A binder for this site on a TfoX family protein from Hyphomicrobiales has two kinds of chemistry to satisfy. Methionines and aromatic rings form a greasy surface across the target's strands and loops, while lysine, arginine and hydroxyl groups close by need either water or a polar partner. All structures and outcomes described here are computed predictions, and none comes from an experiment.

Target sequence: MDDGTIELLREFCEPLGPVAFKRMFGGWGLMAEGRMFALVAGDVLHFKVDDESAGFYEARGLERFAYTTKGGRRTVMSYARAPEEVFDDPDAFAERAQAAIAAARRTALAAAEPRRRARRPAFPVE

Starting design, a 67-residue minibinder with three helices: MKEKEIIEEIYELLLDAFKENGANDKAENFSFTFYLMSSNKKVSVEKMLAFLKPNYKILLEVIKEKQ

Predicted structure:
């Protein structure tokens, strides 16, 4: 993704509060609240999704980011392609980004719950 | 077997272990970072191995917490 587009996204992120743009081996990770809520891979922006937010992307045919390793294993991530209007409409961008921040927050809370349950003896020999 | 093939096998084993132990958020972050590294021709085999080692330690902690 070119530098001009990244700078546009930085401007669009200003109303969201602190957002860190982390360069990652030719891609980008957008971080809020210590969690990644968006990623850029192959010049395509993707937003974090979970069960509550996935329907928006599915209804629009917006695909999840996926890749295949040389061993042939396909990985589908919980990030979906951003709708094109987010690049032309800062309010559309903010709406999608805030939904993604919320999805990342919910996912992190769910991960903490298994840790609490793992301290209970339900796991030791299962 | 070439070094890169071996590294990819280690990656796959770690990815599977993260998923089997319920650490799907860690698995996703691990998988995405490895994908970016493996897609970048400037990233050496040594750097890919250096990324895998700390993730093995994180996996051991995940397994320990599950017990």
């Amino acid at each position: 993704m070119d530098d001009g587009t990244i700078e546009l996204l930085r401007e669009f992120c200003e109303p969201l509060g602190p957002v860190a743009f982390k360069r990652m081996f030719g891609g980008w990770g957008l971080m809020a609240e210590g969690r990644m809520f968006a990623l850029v891979a192959g010049d395509v922006l993707h937003f974090k999704v979970d069960d509550e937010s996935a329907g928006f992307y599915e209804a629009r045919g917006l695909e999840r980011f996926a890749y295949t390793t040389k061993g042939g294993r396909r990985t589908v991530m919980s990030y979906a392609r951003a709708p094109e209007e987010v690049f032309d409409d800062p309010d559309a961008f903010a709406e999608r980004a805030q939904a993604a921040i919320a999805a990342a927050r919910r996912t992190a809370l769910a991960a903490a719950e298994p840790r609490r349950r793992a301290r209970r003896p339900a796991f030791p020999v299962e | 077997m070439k070094e890169k093939e071996i590294i990819e096998e280690i990656y796959e084993l770690l990815l599977d272990a993260f998923k089997e132990n319920g650490a799907n958020d860690k698995a996703e972050n691990f998988s995405f970072t490895f994908y970016l590294m493996s897609s970048n021709k400037k990233v050496s085999v040594e750097k890919m191995l250096a990324f895998l080692k700390p993730n093995y330690k994180i996996l051991l902690e995940v397994i320990k917490e599950k017990q």

Initially, the binder's helix 2 supplies most of the interface. Its Phe32 lies among the target's Met24, Met36, Leu39, Ala41, Phe65 and Met77, and its Glu28 pairs with target Lys48. Helix 1 runs past target Thr69, Lys70 and Arg73.

The first step changes asparagine 55 to alanine, and predicted affinity stays about level. Neither side chain keeps a hold on the target from this position in binder helix 3. The starting design remains the best design so far.

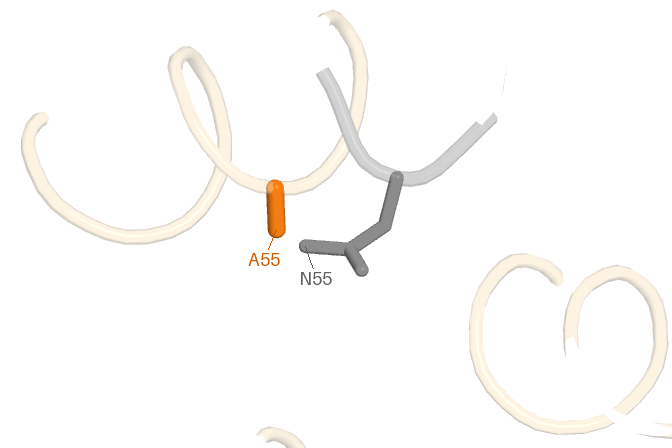
Asparagine 55 to alanine, with the old side chain gray and the new one orange; target residues, blue in close-ups, are too distant to appear here. Each close-up shows one of several predicted models, with close polar atoms joined by dashes; some don't hold up in repeat predictions, and the text doesn't count them.

Changing glutamate 8 to tryptophan and glutamate 12 to asparagine makes little difference in silico. In binder helix 1, Trp8 rests against target Thr69 and Lys70, where Glu8 meets only Lys70. Asn12, however, gives up Glu12's hydrogen bond to target Thr69 and its salt bridge to Arg73. Added packing may offset the lost polar contacts, and neither substitution is kept.

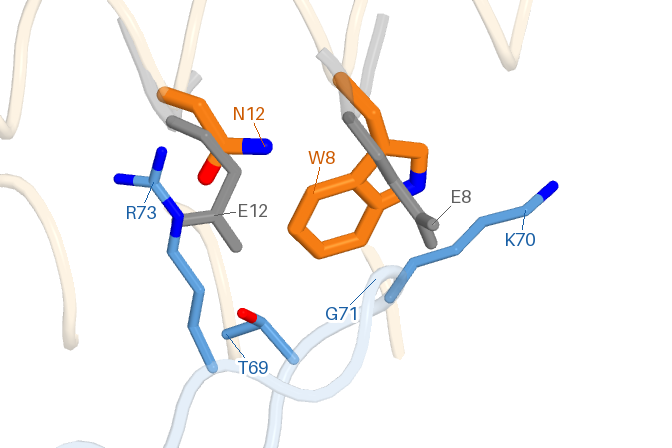
Glutamate 8 to tryptophan and glutamate 12 to asparagine, beside target Thr69, Lys70, Gly71 and Arg73.

With asparagine 29 to glutamate and proline 54 to valine, predicted affinity rises. The contacts do little to explain it: Glu29 in binder helix 2 only grazes target Met31 and Met36, while Asn29, Pro54 and Val54 have no lasting contact. Replacing proline could steady helix 3 by restoring a backbone hydrogen bond donor, but the two effects cannot be separated. Both substitutions are carried forward.

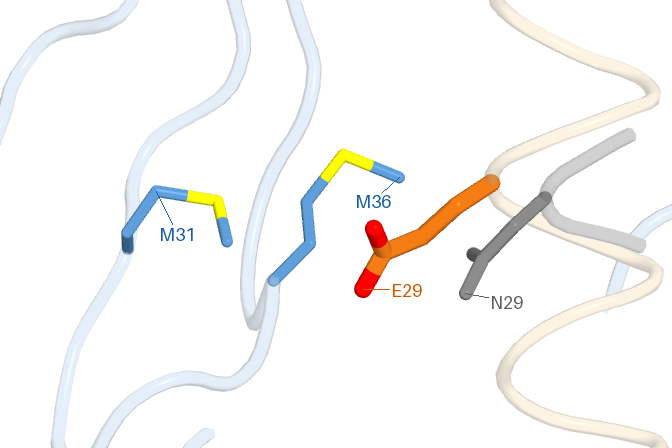
Asparagine 29 to glutamate, near target Met31 and Met36.

The next step combines glutamate 29 to arginine with leucine 36 to phenylalanine, and the modelled interaction gets weaker. In the best design so far, Leu36 of helix 2 fits against target Met24 and Gly27. The variant cannot be placed reliably, so its contacts are unknown. A ring may crowd that spot, or the reversed charge at 29 may be unwelcome. The pair is dropped.

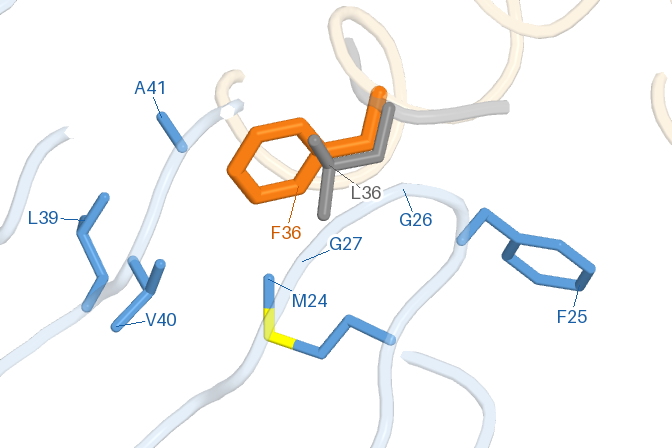
Leucine 36 to phenylalanine, with target Met24 through Gly27 and Leu39 through Ala41.

Glutamate 29 to aspartate with leucine 36 to isoleucine also underperforms in silico and is set aside. No dependable binding arrangement emerges, although both substitutions are conservative. Aspartate keeps the charge but shortens its reach, and isoleucine branches closer to the backbone, which might spoil the fit against target Met24 and Gly27.

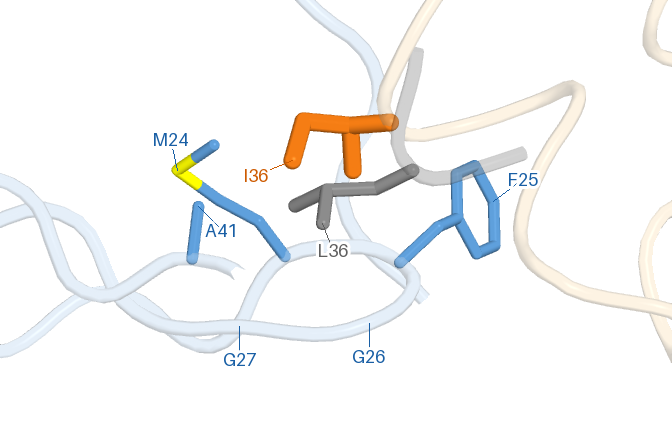
Leucine 36 to isoleucine, with target Met24 through Gly27 and Ala41.

Changing lysine 26 to isoleucine leaves predicted affinity essentially unchanged. This position in binder helix 2 does not steadily engage the target with either side chain. The binder shifts on the surface, and its Lys4 approaches the similarly charged target Lys70. Lys26 is retained.

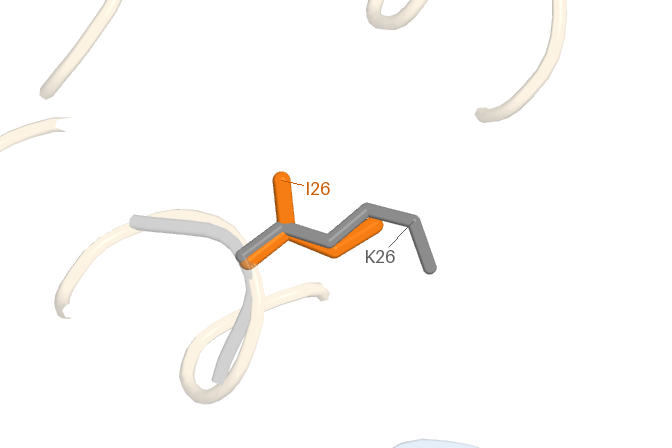
Lysine 26 to isoleucine, with no target residue near enough to show.

Glutamate 29 to phenylalanine together with tyrosine 35 to histidine is expected to reduce affinity. Binder Tyr35, in helix 2, lies against target Phe65 and Tyr67, and a smaller, more polar ring may cover them less well. The bulky, uncharged residue at 29 could equally be responsible. The variant's position on the target is uncertain, and it is discarded.

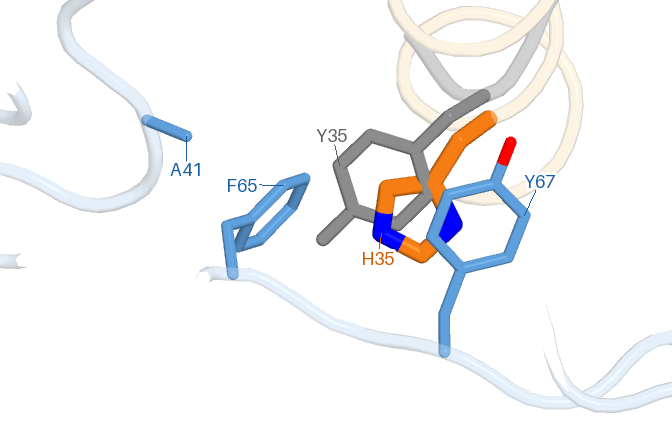
Tyrosine 35 to histidine, beside target Ala41, Phe65 and Tyr67.

When a step changes glutamate 28 to valine and tyrosine 35 to phenylalanine, predicted affinity falls steeply. Binder Glu28 forms a salt bridge with target Lys48, hydrogen bonds to Ser78 at both side chain and backbone, and lies against Met77 and Tyr79. A valine side chain can make none of those polar bonds. That seems a likelier cause than losing the hydroxyl of Tyr35, but the substitutions come together and yield no trustworthy complex. Neither is kept.

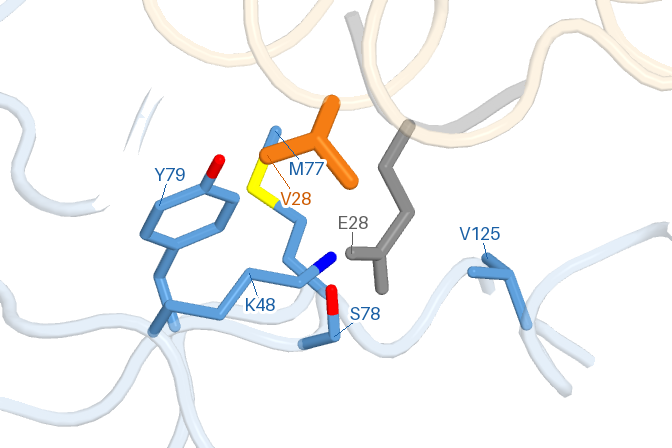
Glutamate 28 to valine, with target Lys48, Met77, Ser78 and Tyr79.

Pairing phenylalanine 32 to valine with leucine 36 to tyrosine weakens the modelled interaction. Valine is probably too short to fill the hydrophobic patch occupied by binder Phe32, and tyrosine may be too large beside target Met24 and Gly27. With the binder's placement unresolved, both explanations remain tentative. The best design so far stands.

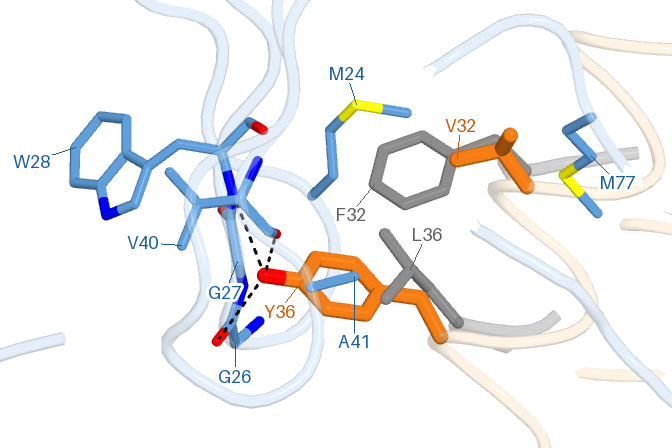
Phenylalanine 32 to valine and leucine 36 to tyrosine, near target Met24, Gly27, Trp28, Ala41 and Met77.

A step making glutamate 12 to alanine and phenylalanine 32 to valine lowers predicted affinity too and is not adopted. Alanine lacks the side chain with which binder Glu12 bonds to target Thr69 and leans on Arg73, and again no reliable complex is found. Both variants carrying Val32 lose ground, which suggests that the ring matters, although neither tests it alone.

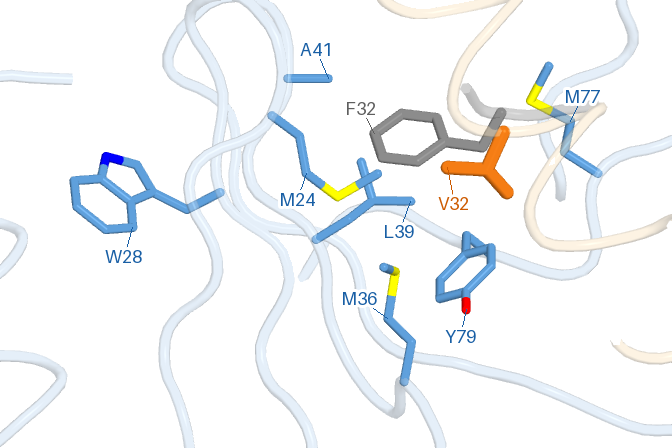
Phenylalanine 32 to valine, among target Met24, Met36, Leu39, Ala41 and Met77.

With threonine 33 to isoleucine and leucine 36 to asparagine, the modelled interaction gets much stronger. Binder Ile33 touches target Met24 and Phe25 as threonine does, but offers them a wholly nonpolar surface. Asn36 lies against the same two residues and adds a hydrogen bond to the Met24 backbone, which leucine's side chain cannot make. Better hydrophobic matching, the new bond or both could account for the gain. The pair enters the best design so far.

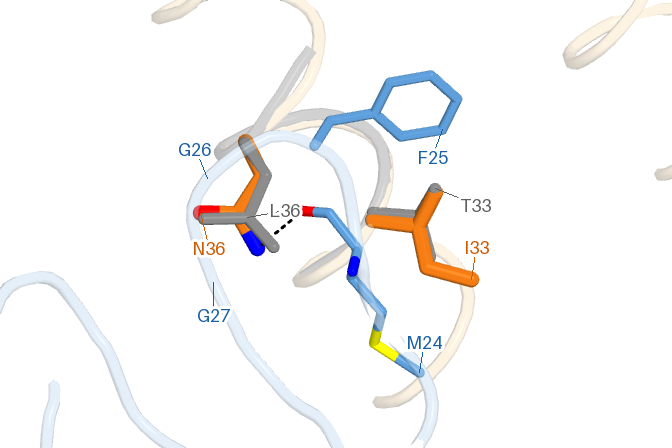
Threonine 33 to isoleucine and leucine 36 to asparagine, beside target Met24 through Gly27.

Glutamate 8 to glutamine plus asparagine 36 to aspartate underperforms in silico. By now binder Glu8 hydrogen bonds to target Thr69 and the backbone of Lys70 and Gly71, whereas Gln8 merely brushes that region. Asp36 trades the bond to target Met24 for bonds to the backbone of Phe25, Gly26 and Gly27, and Phe25 loses binder Ile33 while gaining Asn40. The new bonds may not repay these losses or the cost of stripping water from a carboxylate. Glu8 and Asn36 stay.

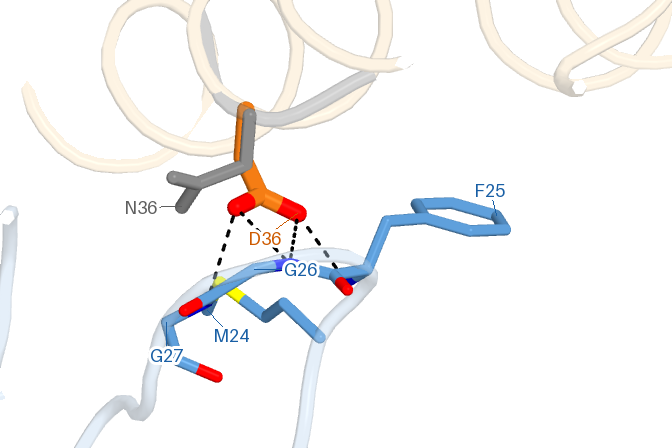
Asparagine 36 to aspartate, beside target Met24, Phe25, Gly26 and Gly27.

On its own, methionine 37 to tyrosine is expected to reduce affinity. Either side chain reaches target Phe25 from binder helix 2, but with tyrosine present, binder Lys47 loses its contact with that ring. Flexible methionine may share the space around Phe25 more easily, and it is retained.

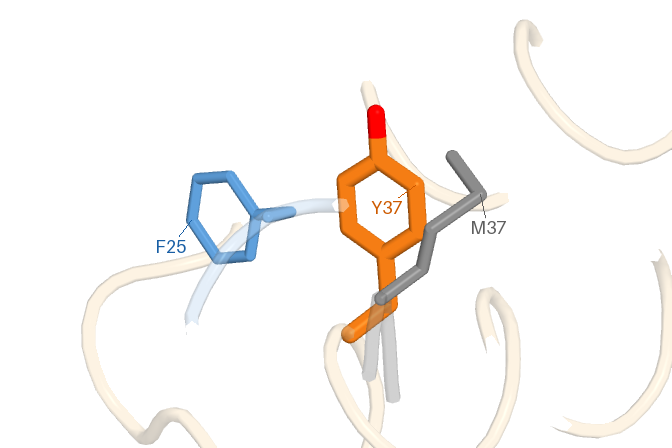
Methionine 37 to tyrosine, against target Phe25.

After a change of glutamate 61 to lysine, predicted affinity is much the same. Neither residue holds a target contact from this part of binder helix 3, which probably explains why reversing the charge matters so little. The substitution is left out.

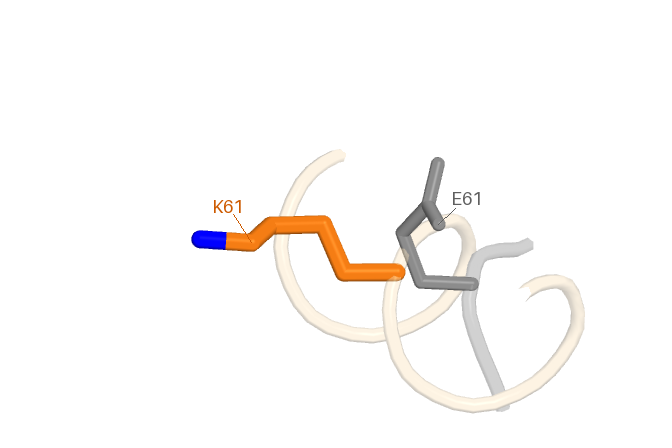
Glutamate 61 to lysine, with no target residue within drawing distance.

Serine 31 to glycine outperforms the best design so far in silico and is kept. This residue in binder helix 2 loses its side-chain hydrogen bond to target Tyr67 but preserves the backbone one. Elsewhere, binder Glu8, Tyr11 and Glu29 gain packing against target Gly71, Thr69 and Met24, respectively. In exchange, Glu8 loses its bond to the target's Lys70 backbone, Phe32 its contact with target Met36, and Asn36 its packing against Met24. Glycine usually destabilizes a helix, so the benefit may come from letting the two surfaces settle together differently.

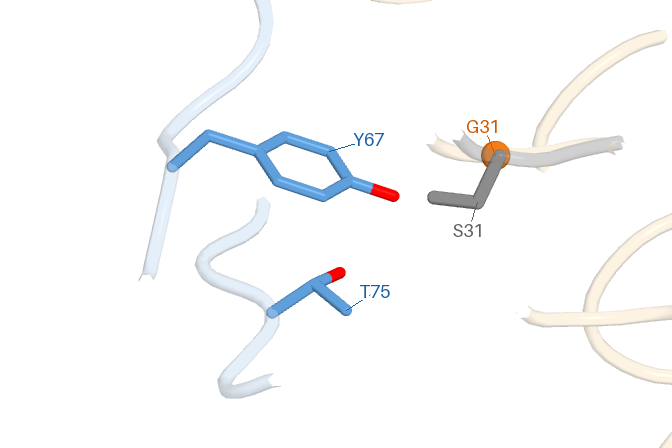
Serine 31 to glycine, near target Tyr67 and Thr75.

Changing glutamate 65 to methionine and lysine 66 to arginine leaves the modelled interaction about as strong as before. At the end of binder helix 3, position 65 has no stable target contact in either form. Arg66 gives up Lys66's hydrogen bond to the backbone of target Ala111 and only skims Glu113 and Arg115, suggesting that this peripheral bond contributes little. Neither substitution is carried forward.

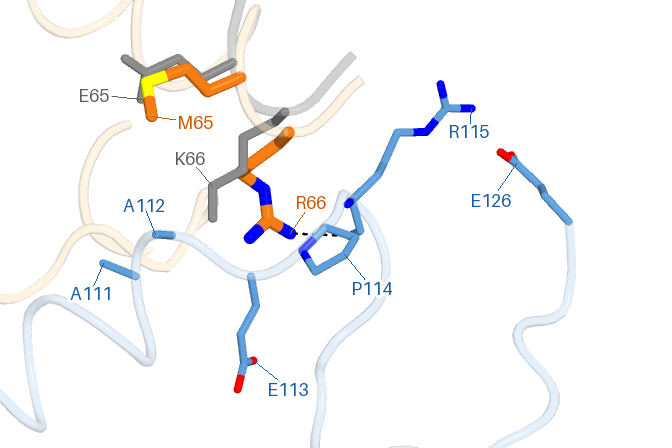
Glutamate 65 to methionine and lysine 66 to arginine, near target Ala111 through Arg115.

The best design overall is: MKEKEIIEEIYELLLDAFKENGANDKAEEFGFIFYNMSSNKKVSVEKMLAFLKVNYKILLEVIKEKQ

It differs from the start by Glu29, Gly31, Ile33, Asn36 and Val54. Its predicted affinity is far higher, and its interface is modelled with confidence.

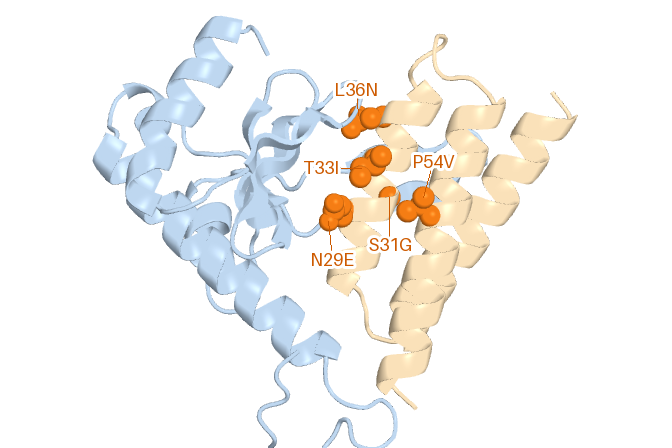
The whole final complex, with the target pale blue, the binder pale orange and side chains that differ from the start as orange spheres.

Against this target, the predictions favor a binder whose helix 2 carries the interface. They point to a large aromatic side chain at 32 for the patch around target Leu39, Ala41 and Met77, tyrosine at 35 against target Phe65 and Tyr67, and isoleucine at 33 and methionine at 37 around target Phe25. At 31, glycine is preferred to serine, with the backbone supplying the bond to target Tyr67.

Around that core, the favored polar residues are Glu28 for target Lys48 and Ser78, Asn36 for the backbone of target Met24, and Glu29, which pairs with target Lys22 in the final model. Acidic residues on helix 1 complete the site, with Glu8 at target Thr69 and Gly71, and Glu12 and Asp16 at Arg73. The substitutions tried at binder positions 26, 55, 61, 65 and 66 offer little.

The predictions argue against shrinking Phe32, removing the carboxylate at 28, replacing Glu29 or Tyr35, putting an aromatic residue, isoleucine or aspartate at 36, and putting tyrosine at 37. Among these preferences, only those at 31 and 37 rest on single substitutions, and the rest are inferred from paired substitutions and modelled contacts.